Antibody Fv design against programmed cell death protein 5

Target sequence: MADDELEAIRAKRMAELQQQMGGGEASQHREQQEEMKRRESEMKNQMLSQILDQQARARLNSIALVKPEKAKMVEGMLIQMASKGQLGGKIGDAQLVSMV

Starting Fv, with each chain numbered sequentially: VH: QVQLTESGPGLVAPSQSLSITCTVSGFSLTSQNVHWVRQPPGKGLEWLVVIWAKGIIMYNSALKSRLSISKDNSKSQVFLKMNSLQTDDTAMYYCARGEAMEYWGQGTTLTVSS VL: DIELTQSPATLSVTPGDSVSLSCRASQSVSEDFHWYQQKSHESPRLLIKYISKLESGIPSRFSGSGSGTDFTLSINSVETEDFGMYFCQQEYYGIATFGGGTKLEIK

Modelled complex:
Amino acid sequence: MADDELEAIRAKRMAELQQQMGGGEASQHREQQEEMKRRESEMKNQMLSQILDQQARARLNSIALVKPEKAKMVEGMLIQMASKGQLGGKIGDAQLVSMV
Amino acid sequence: QVQLTESGPGLVAPSQSLSITCTVSGFSLTSQNVHWVRQPPGKGLEWLVVIWAKGIIMYNSALKSRLSISKDNSKSQVFLKMNSLQTDDTAMYYCARGEAMEYWGQGTTLTVSS
Amino acid sequence: DIELTQSPATLSVTPGDSVSLSCRASQSVSEDFHWYQQKSHESPRLLIKYISKLESGIPSRFSGSGSGTDFTLSINSVETEDFGMYFCQQEYYGIATFGGGTKLEIK
């Protein structure tokens, strides 16, 4: 098969995929990506609920609504500290505020 | 001199519960993470659960409804319980220590059979 | 959970050959990525931790590399004691998974 013919077939398929991404197949790929992000969020929340008490968890959720990048940074720091054994117990609301 | 030793019932009937114990020496459970990993005969390794030094617990998502882990730091023991056993739970069960599982026990065999 | 796919499933070699074992993740993973060896009738043994750090007591003919989704364990000049199973393992948010393993066997 000639390389030019193969490239034309591939280019046509890429164009068809781009068109369909606003339709059925793009919707299925988006659903798969959303499911993977939901599972990641569930794992993260399972860990954070063991790091933060209820009040601190609620505050972090409130921060995430207004300043999502700040919340992400604090979450990452908490998880890293926990993995290194640098937390003596659950983080309370006052301790969380001091970290923001 | 780090040692981990698994002990369990060996043979259990389907639908019953497994209780196995990891007894450790040469380190403190307050300073190290402990994992449970199983291996069905002739198959690969399946991670089950970890309990961190400070008590954080993370379970294998597919098995978490049937698993529980706890530890007694003063007795140097980690406990694994698994409910609703089926024949495909037949495996060698290991406990392992560390963030990268640097130390492993020799394993204990569980057979689930009627 | 993140899936790890190891290839090939079986690798048949002669002692003295150099080989590479592949592990591919279903999504990007962190540096918490490790390699284990398991010989017949033995517990797994850690070889390489954090992608490329050789564990104490492991011969220097073993090395690890990779990033993102593609990871490699290399054995330079395989010796007879190297035959057995090799597993990759990753951790993400405290949840670990193992690859299915590669069997290294004598040709």
């Amino acid at each position: 098969m000639a390389d030019d013919e193969l490239e034309a077939i591939r280019a046509k398929r890429m164009a068809e995929l781009q068109q369909q991404m606003g339709g059925g197949e793009a919707s299925q790929h988006r659903e798969q990506q959303e499911e993977m992000k939901r599972r990641e969020s569930e794992m993260k929340n399972q860990m954070l609920s063991q790091i933060l008490d209820q009040q601190a968890r609620a505050r972090l959720n409130s921060i995430a609504l207004v300043k999502p990048e700040k919340a992400k940074m604090v979450e990452g720091m908490l998880i890293q500290m926990a993995s290194k054994g640098q937390l003596g117990g659950k983080i309370g609301d006052a301790q969380l505020v001091s970290m923001v | 001199q780090v040692q981990l030793t698994e002990s369990g019932p060996g043979l259990v009937a389907p639908s019953q519960s497994l209780s196995i114990t990891c007894t450790v020496s040469g380190f403190s459970l307050t300073s190290q993470n402990v994992h449970w990993v199983r291996q069905p005969p002739g198959k690969g390794l399946e991670w089950l659960v970890v309990i961190w030094a400070k008590g954080i617990i993370m379970y294998n998502s597919a098995l978490k409804s049937r698993l529980s882990i706890s530890k007694d730091n003063s007795k140097s023991q980690v406990f694994l319980k698994m409910n609703s056993l089926q024949t495909d739970d037949t495996a060698m069960y290991y406990c392992a220590r560390g963030e990268a599982m640097e130390y492993w026990g020799q394993g204990t065999t569980l057979t689930v059979s009627s | 959970d993140i899936e790890l796919t190891q290839s090939p499933a079986t690798l048949s070699v002669t002692p003295g050959d150099s080989v590479s074992l592949s592990c591919r993740a279903s999504q990007s993973v962190s540096e918490d990525f490790h390699w284990y060896q398991q010989k017949s009738h033995e517990s797994p043994r850690l070889l390489i931790k954090y992608i490329s750090k050789l564990e104490s007591g492991i011969p220097s003919r073993f090395s690890g590399s990779g990033s993102g989704t593609d990871f490699t364990l290399s054995i330079n000049s395989v010796e007879t004691e190297d035959f057995g199973m090799y597993f990759c393992q990753q951790e993400y948010y405290g949840i670990a998974t193992f690859g299915g393993g590669t069997k290294l066997e004598i040709k």

All structures and binding effects described here are computational predictions, assessed at the interface rather than measured.

1. Heavy-chain I56Y with light-chain Y93R is predicted to weaken binding sharply. In the starting design, our reference, I56 rests against target Q50, and Y93 lies across target E40, M43, K44 and I79. The variant cannot be placed reliably. Arginine may suit that partly hydrophobic patch poorly, but either mutation could be responsible.

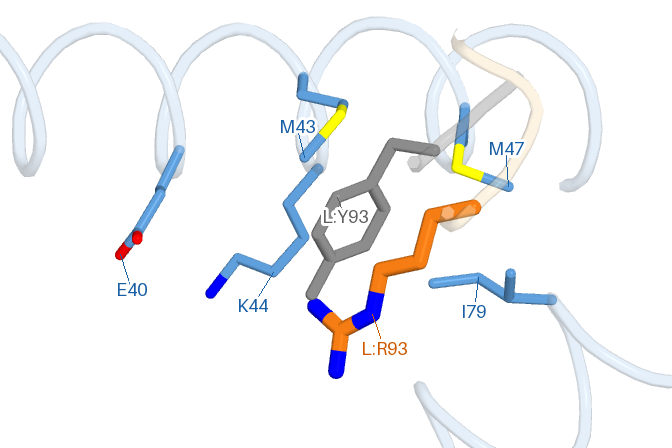
Light-chain Y93R near target E40, M43, K44, M47 and I79, with the old side chain gray, the new one orange and target residues blue. The close-ups each come from a single predicted structure, whose polar contacts are dashed; a bond that most other predictions lack is treated as absent in the text.

2. Heavy-chain I57L and light-chain I95T together are predicted to diminish binding. In the reference, the I57 backbone hydrogen-bonds to target Q50, and I95 sits against target M43. The new binding mode is uncertain. Leucine keeps the same backbone groups, while threonine's hydroxyl may be a poor partner for methionine.

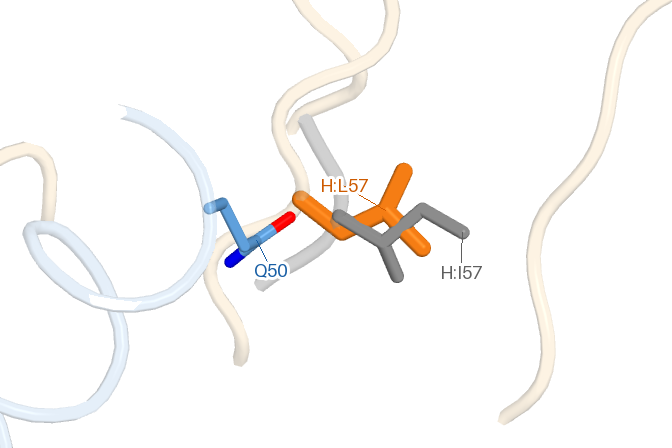
Heavy-chain I57L beside target Q50.

3. Light-chain D32W, in CDR-L1, is predicted to weaken binding. D32 has no consistent contact with the target, and the tryptophan variant yields no dependable pose, so the contacts leave the loss unexplained.

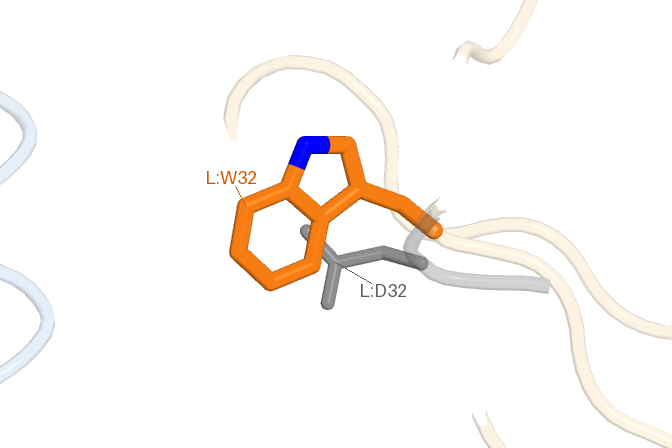
Light-chain D32W laid onto the reference pose, with no target residue close enough to draw.

4. Combining light-chain Y93R and I95L is predicted to diminish binding greatly. Both CDR-L3 residues normally touch target M43, and Y93 also reaches target E40, K44 and I79. The model finds no convincing placement. A second large loss involving Y93R casts suspicion on that mutation, although neither round isolates it.

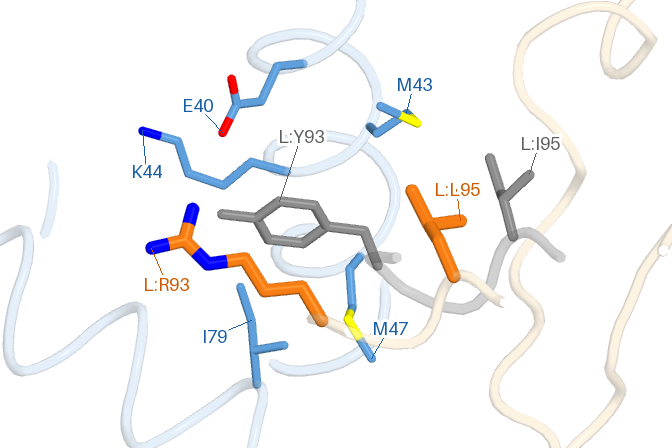
Light-chain Y93R and I95L with target E40, M43, K44, M47 and I79.

5. Heavy-chain K54I plus I57S, both in CDR-H2, is predicted to weaken binding. K54 only grazes target G85 and L87, while I57 makes its backbone hydrogen bond to target Q50. The variant's pose is unresolved. Serine might loosen the loop that presents this backbone, but the effects cannot be separated.

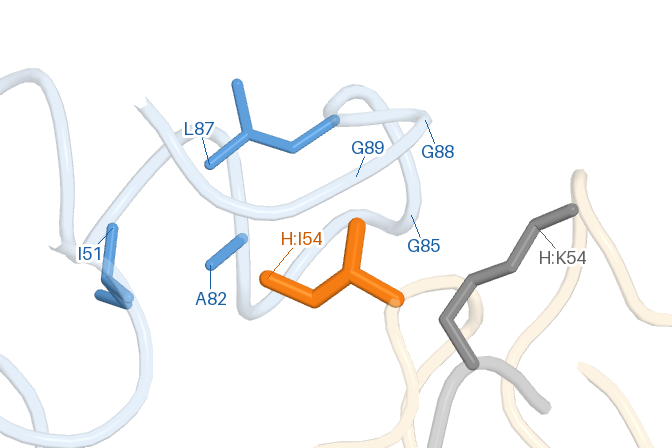
Heavy-chain K54I near target I51, A82, G85, L87, G88 and G89.

6. Heavy-chain A53N leaves predicted binding about the same. Alanine makes no lasting contact, and asparagine merely brushes target G85, apparently adding little. The reference keeps A53.

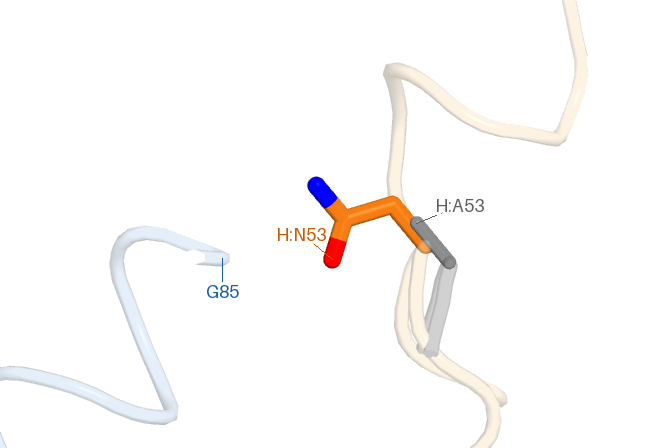
Heavy-chain A53N beside target G85.

7. Heavy-chain K54A is predicted to strengthen binding. Lysine skims target G85 and L87, and alanine skims target A82 and L87. The gains appear elsewhere: heavy-chain I56 now meets target I51, and light-chain Y93 reaches target M47. Removing a long, charged side chain may let the hydrophobic surfaces settle closer. K54A joins the reference.

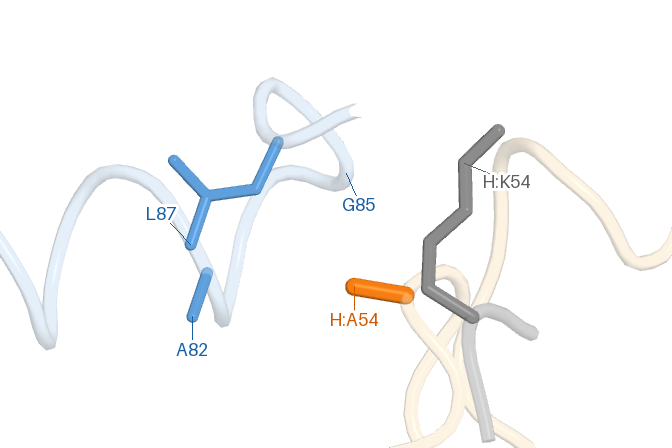
Heavy-chain K54A with target A82, G85 and L87.

8. Light-chain Q27R with Y93T is predicted to weaken binding severely. In the reference, Q27 leans on target M36, and Y93 spans target E40, M43, K44, M47 and I79. No trustworthy pose emerges. Threonine is probably too short to cover that surface, though Q27R may also contribute.

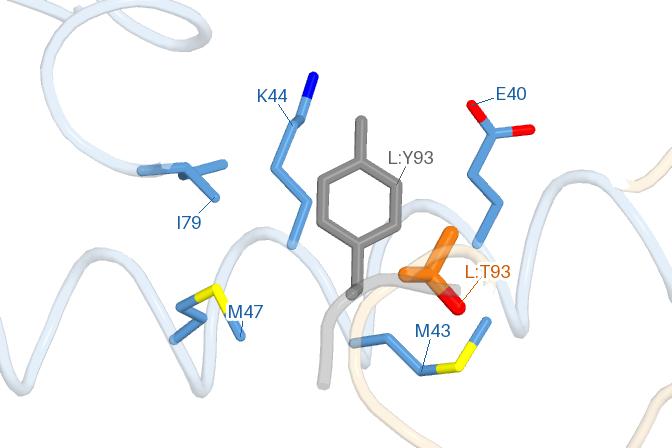
Light-chain Y93T laid onto the reference pose, near target E40, M43, K44, M47 and I79.

9. Pairing heavy-chain T30D with light-chain I95L is predicted to diminish binding. The faint contact between T30 and target G85 disappears, while L95 meets target M43 as isoleucine does. Leucine's different branching or the added charge could be unfavorable, but these small contact changes do not settle the cause.

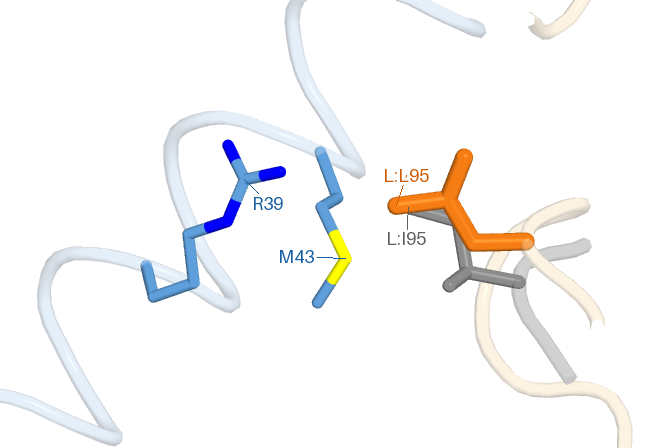
Light-chain I95L beside target R39 and M43.

10. Heavy-chain W52M and light-chain I95V are predicted to boost binding greatly. M52 retains tryptophan's contacts with target M47, A82 and S83, and V95 stays against target M43. Heavy-chain A53, A54 and M58 gain packing against target G85, L87 and M43, respectively, while light-chain Y92 loses target M43 and Y93 loses target M47. Smaller hydrophobic side chains may let CDR-H2 seat more snugly, though neither mutation can be credited alone. Both enter the reference.

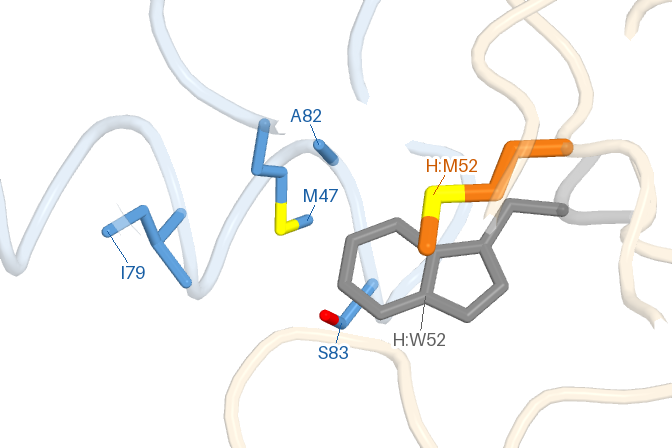
Heavy-chain W52M among target M47, I79, A82 and S83.

11. Heavy-chain S31A with light-chain Y93H is predicted to weaken binding. Heavy-chain position 31 only brushes target G85 either way. In the current reference, Y93 hydrogen-bonds to target E40 and lies against E40, M43, K44 and I79, whereas histidine keeps only M43 and K44. This suggests that tyrosine's reach and hydroxyl matter beyond having an aromatic ring.

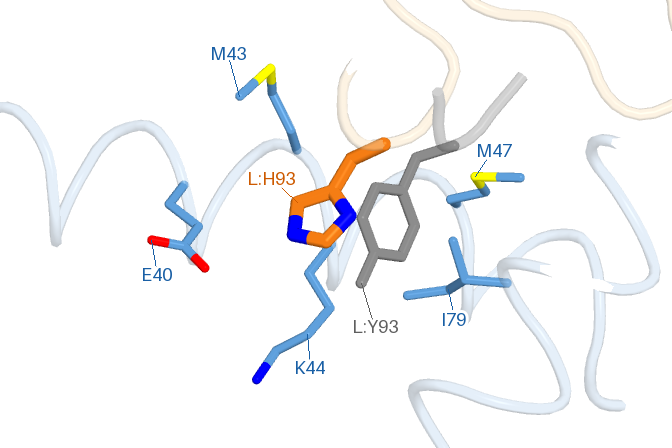
Light-chain Y93H with target E40, M43, K44, M47 and I79.

12. Together, light-chain D32W and Y92N are predicted to strengthen binding. Where aspartate has no stable partner, W32 rests against target S83 and K84, and its ring plausibly suits the lysine's hydrocarbon stem. N92 gives up tyrosine's packing and hydrogen bond with target E40, only grazing E40 and M43. D32W alone is unfavorable in round 3, so the smaller residue at light-chain 92 may make room for it, or the intervening mutations may help. The reference takes both.

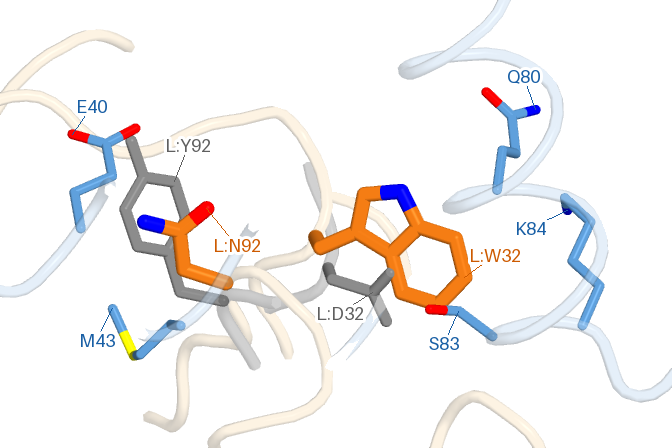
Light-chain D32W and Y92N near target E40, M43, Q80, S83 and K84.

13. Heavy-chain N33H plus light-chain N92L is predicted to diminish binding. H33 preserves asparagine's hydrogen bonds to the backbone of target A82 and S83, and L92 keeps only a faint contact with target E40. Light-chain Q27 gains a hydrogen bond to target E40, but heavy-chain M52 loses target A82 and S83, and heavy-chain A53 loses target G85. The bulkier histidine may be displacing neighboring CDR-H2.

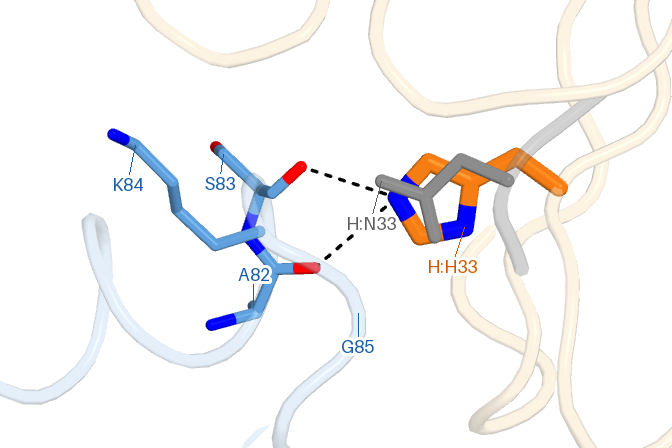
Heavy-chain N33H beside target A82, S83, K84 and G85.

14. With heavy-chain A53V and light-chain E91R, predicted binding is essentially unchanged. Valine sits against target G85 as alanine does, and light-chain position 91 still just grazes target S83. Heavy-chain A54 loses target L87, and heavy-chain E99 loses its salt bridge to target K84. The contacts do not show what offsets these losses. Neither mutation is kept.

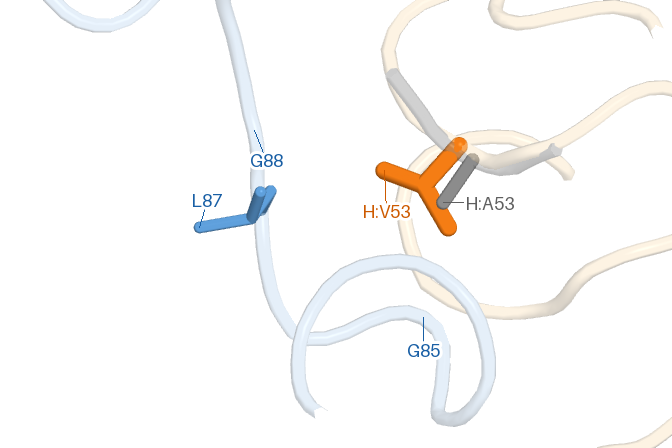
Heavy-chain A53V near target G85, L87 and G88.

15. Heavy-chain A53Q with light-chain Y93N is predicted to weaken binding. Glutamine extends alanine's contact with target G85 to Q86 and L87, hydrogen-bonding to the backbone of each. However, N93 holds only target M43 and K44, losing I79 and both the packing and hydrogen bond at E40. Heavy-chain A54 again loses target L87, and heavy-chain E99 its salt bridge to target K84. These losses appear to outweigh the new bonds.

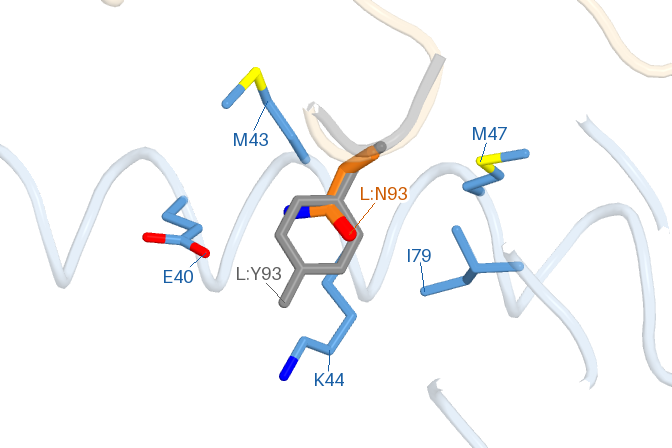
Light-chain Y93N with target E40, M43, K44, M47 and I79.

The best design is the reference from round 12, carrying heavy-chain W52M and K54A and light-chain D32W, Y92N and I95V. Its interface is modelled confidently, and it is predicted to bind far more strongly than the start.

Final sequence: VH: QVQLTESGPGLVAPSQSLSITCTVSGFSLTSQNVHWVRQPPGKGLEWLVVIMAAGIIMYNSALKSRLSISKDNSKSQVFLKMNSLQTDDTAMYYCARGEAMEYWGQGTTLTVSS VL: DIELTQSPATLSVTPGDSVSLSCRASQSVSEWFHWYQQKSHESPRLLIKYISKLESGIPSRFSGSGSGTDFTLSINSVETEDFGMYFCQQENYGVATFGGGTKLEIK

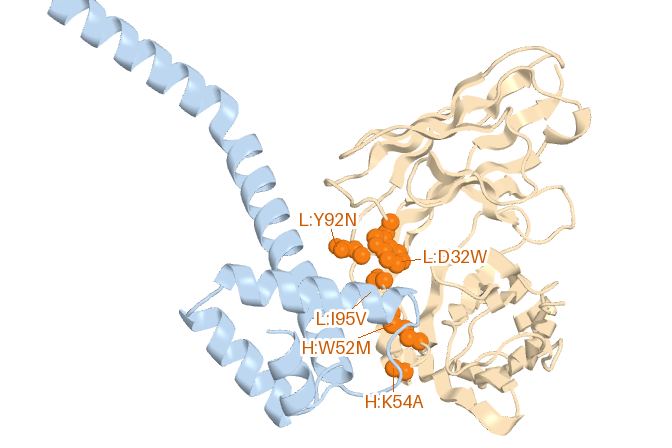
The final complex, with the target pale blue, the binder pale orange and side chains that differ from the start shown as orange spheres.

Against this target, the predictions favor compact hydrophobic side chains around target M43, M47 and I51, supplied by heavy-chain M52, I56 and M58 and light-chain V95. They favor tyrosine at light-chain 93, which covers target M43, K44 and I79 while hydrogen-bonding to E40. Beside the target's G85–G89 loop, alanine suits heavy-chain 54, and larger residues at heavy-chain 53 bring no clear gain. Tryptophan at light-chain 32 covers target S83 and K84, but is favored only in the later design with light-chain N92.

Polar contacts complete the modelled interface. Heavy-chain N33 hydrogen-bonds to the backbone of target A82 and S83, and the heavy-chain I57 backbone to target Q50. Heavy-chain E99 and light-chain D1, neither of them varied, form salt bridges with target K84 and R39, respectively.

The predictions argue most consistently against replacing light-chain Y93, and more tentatively against changing heavy-chain I57, enlarging heavy-chain N33, or putting leucine or threonine at light-chain 95. Each of these warnings rests on paired mutations.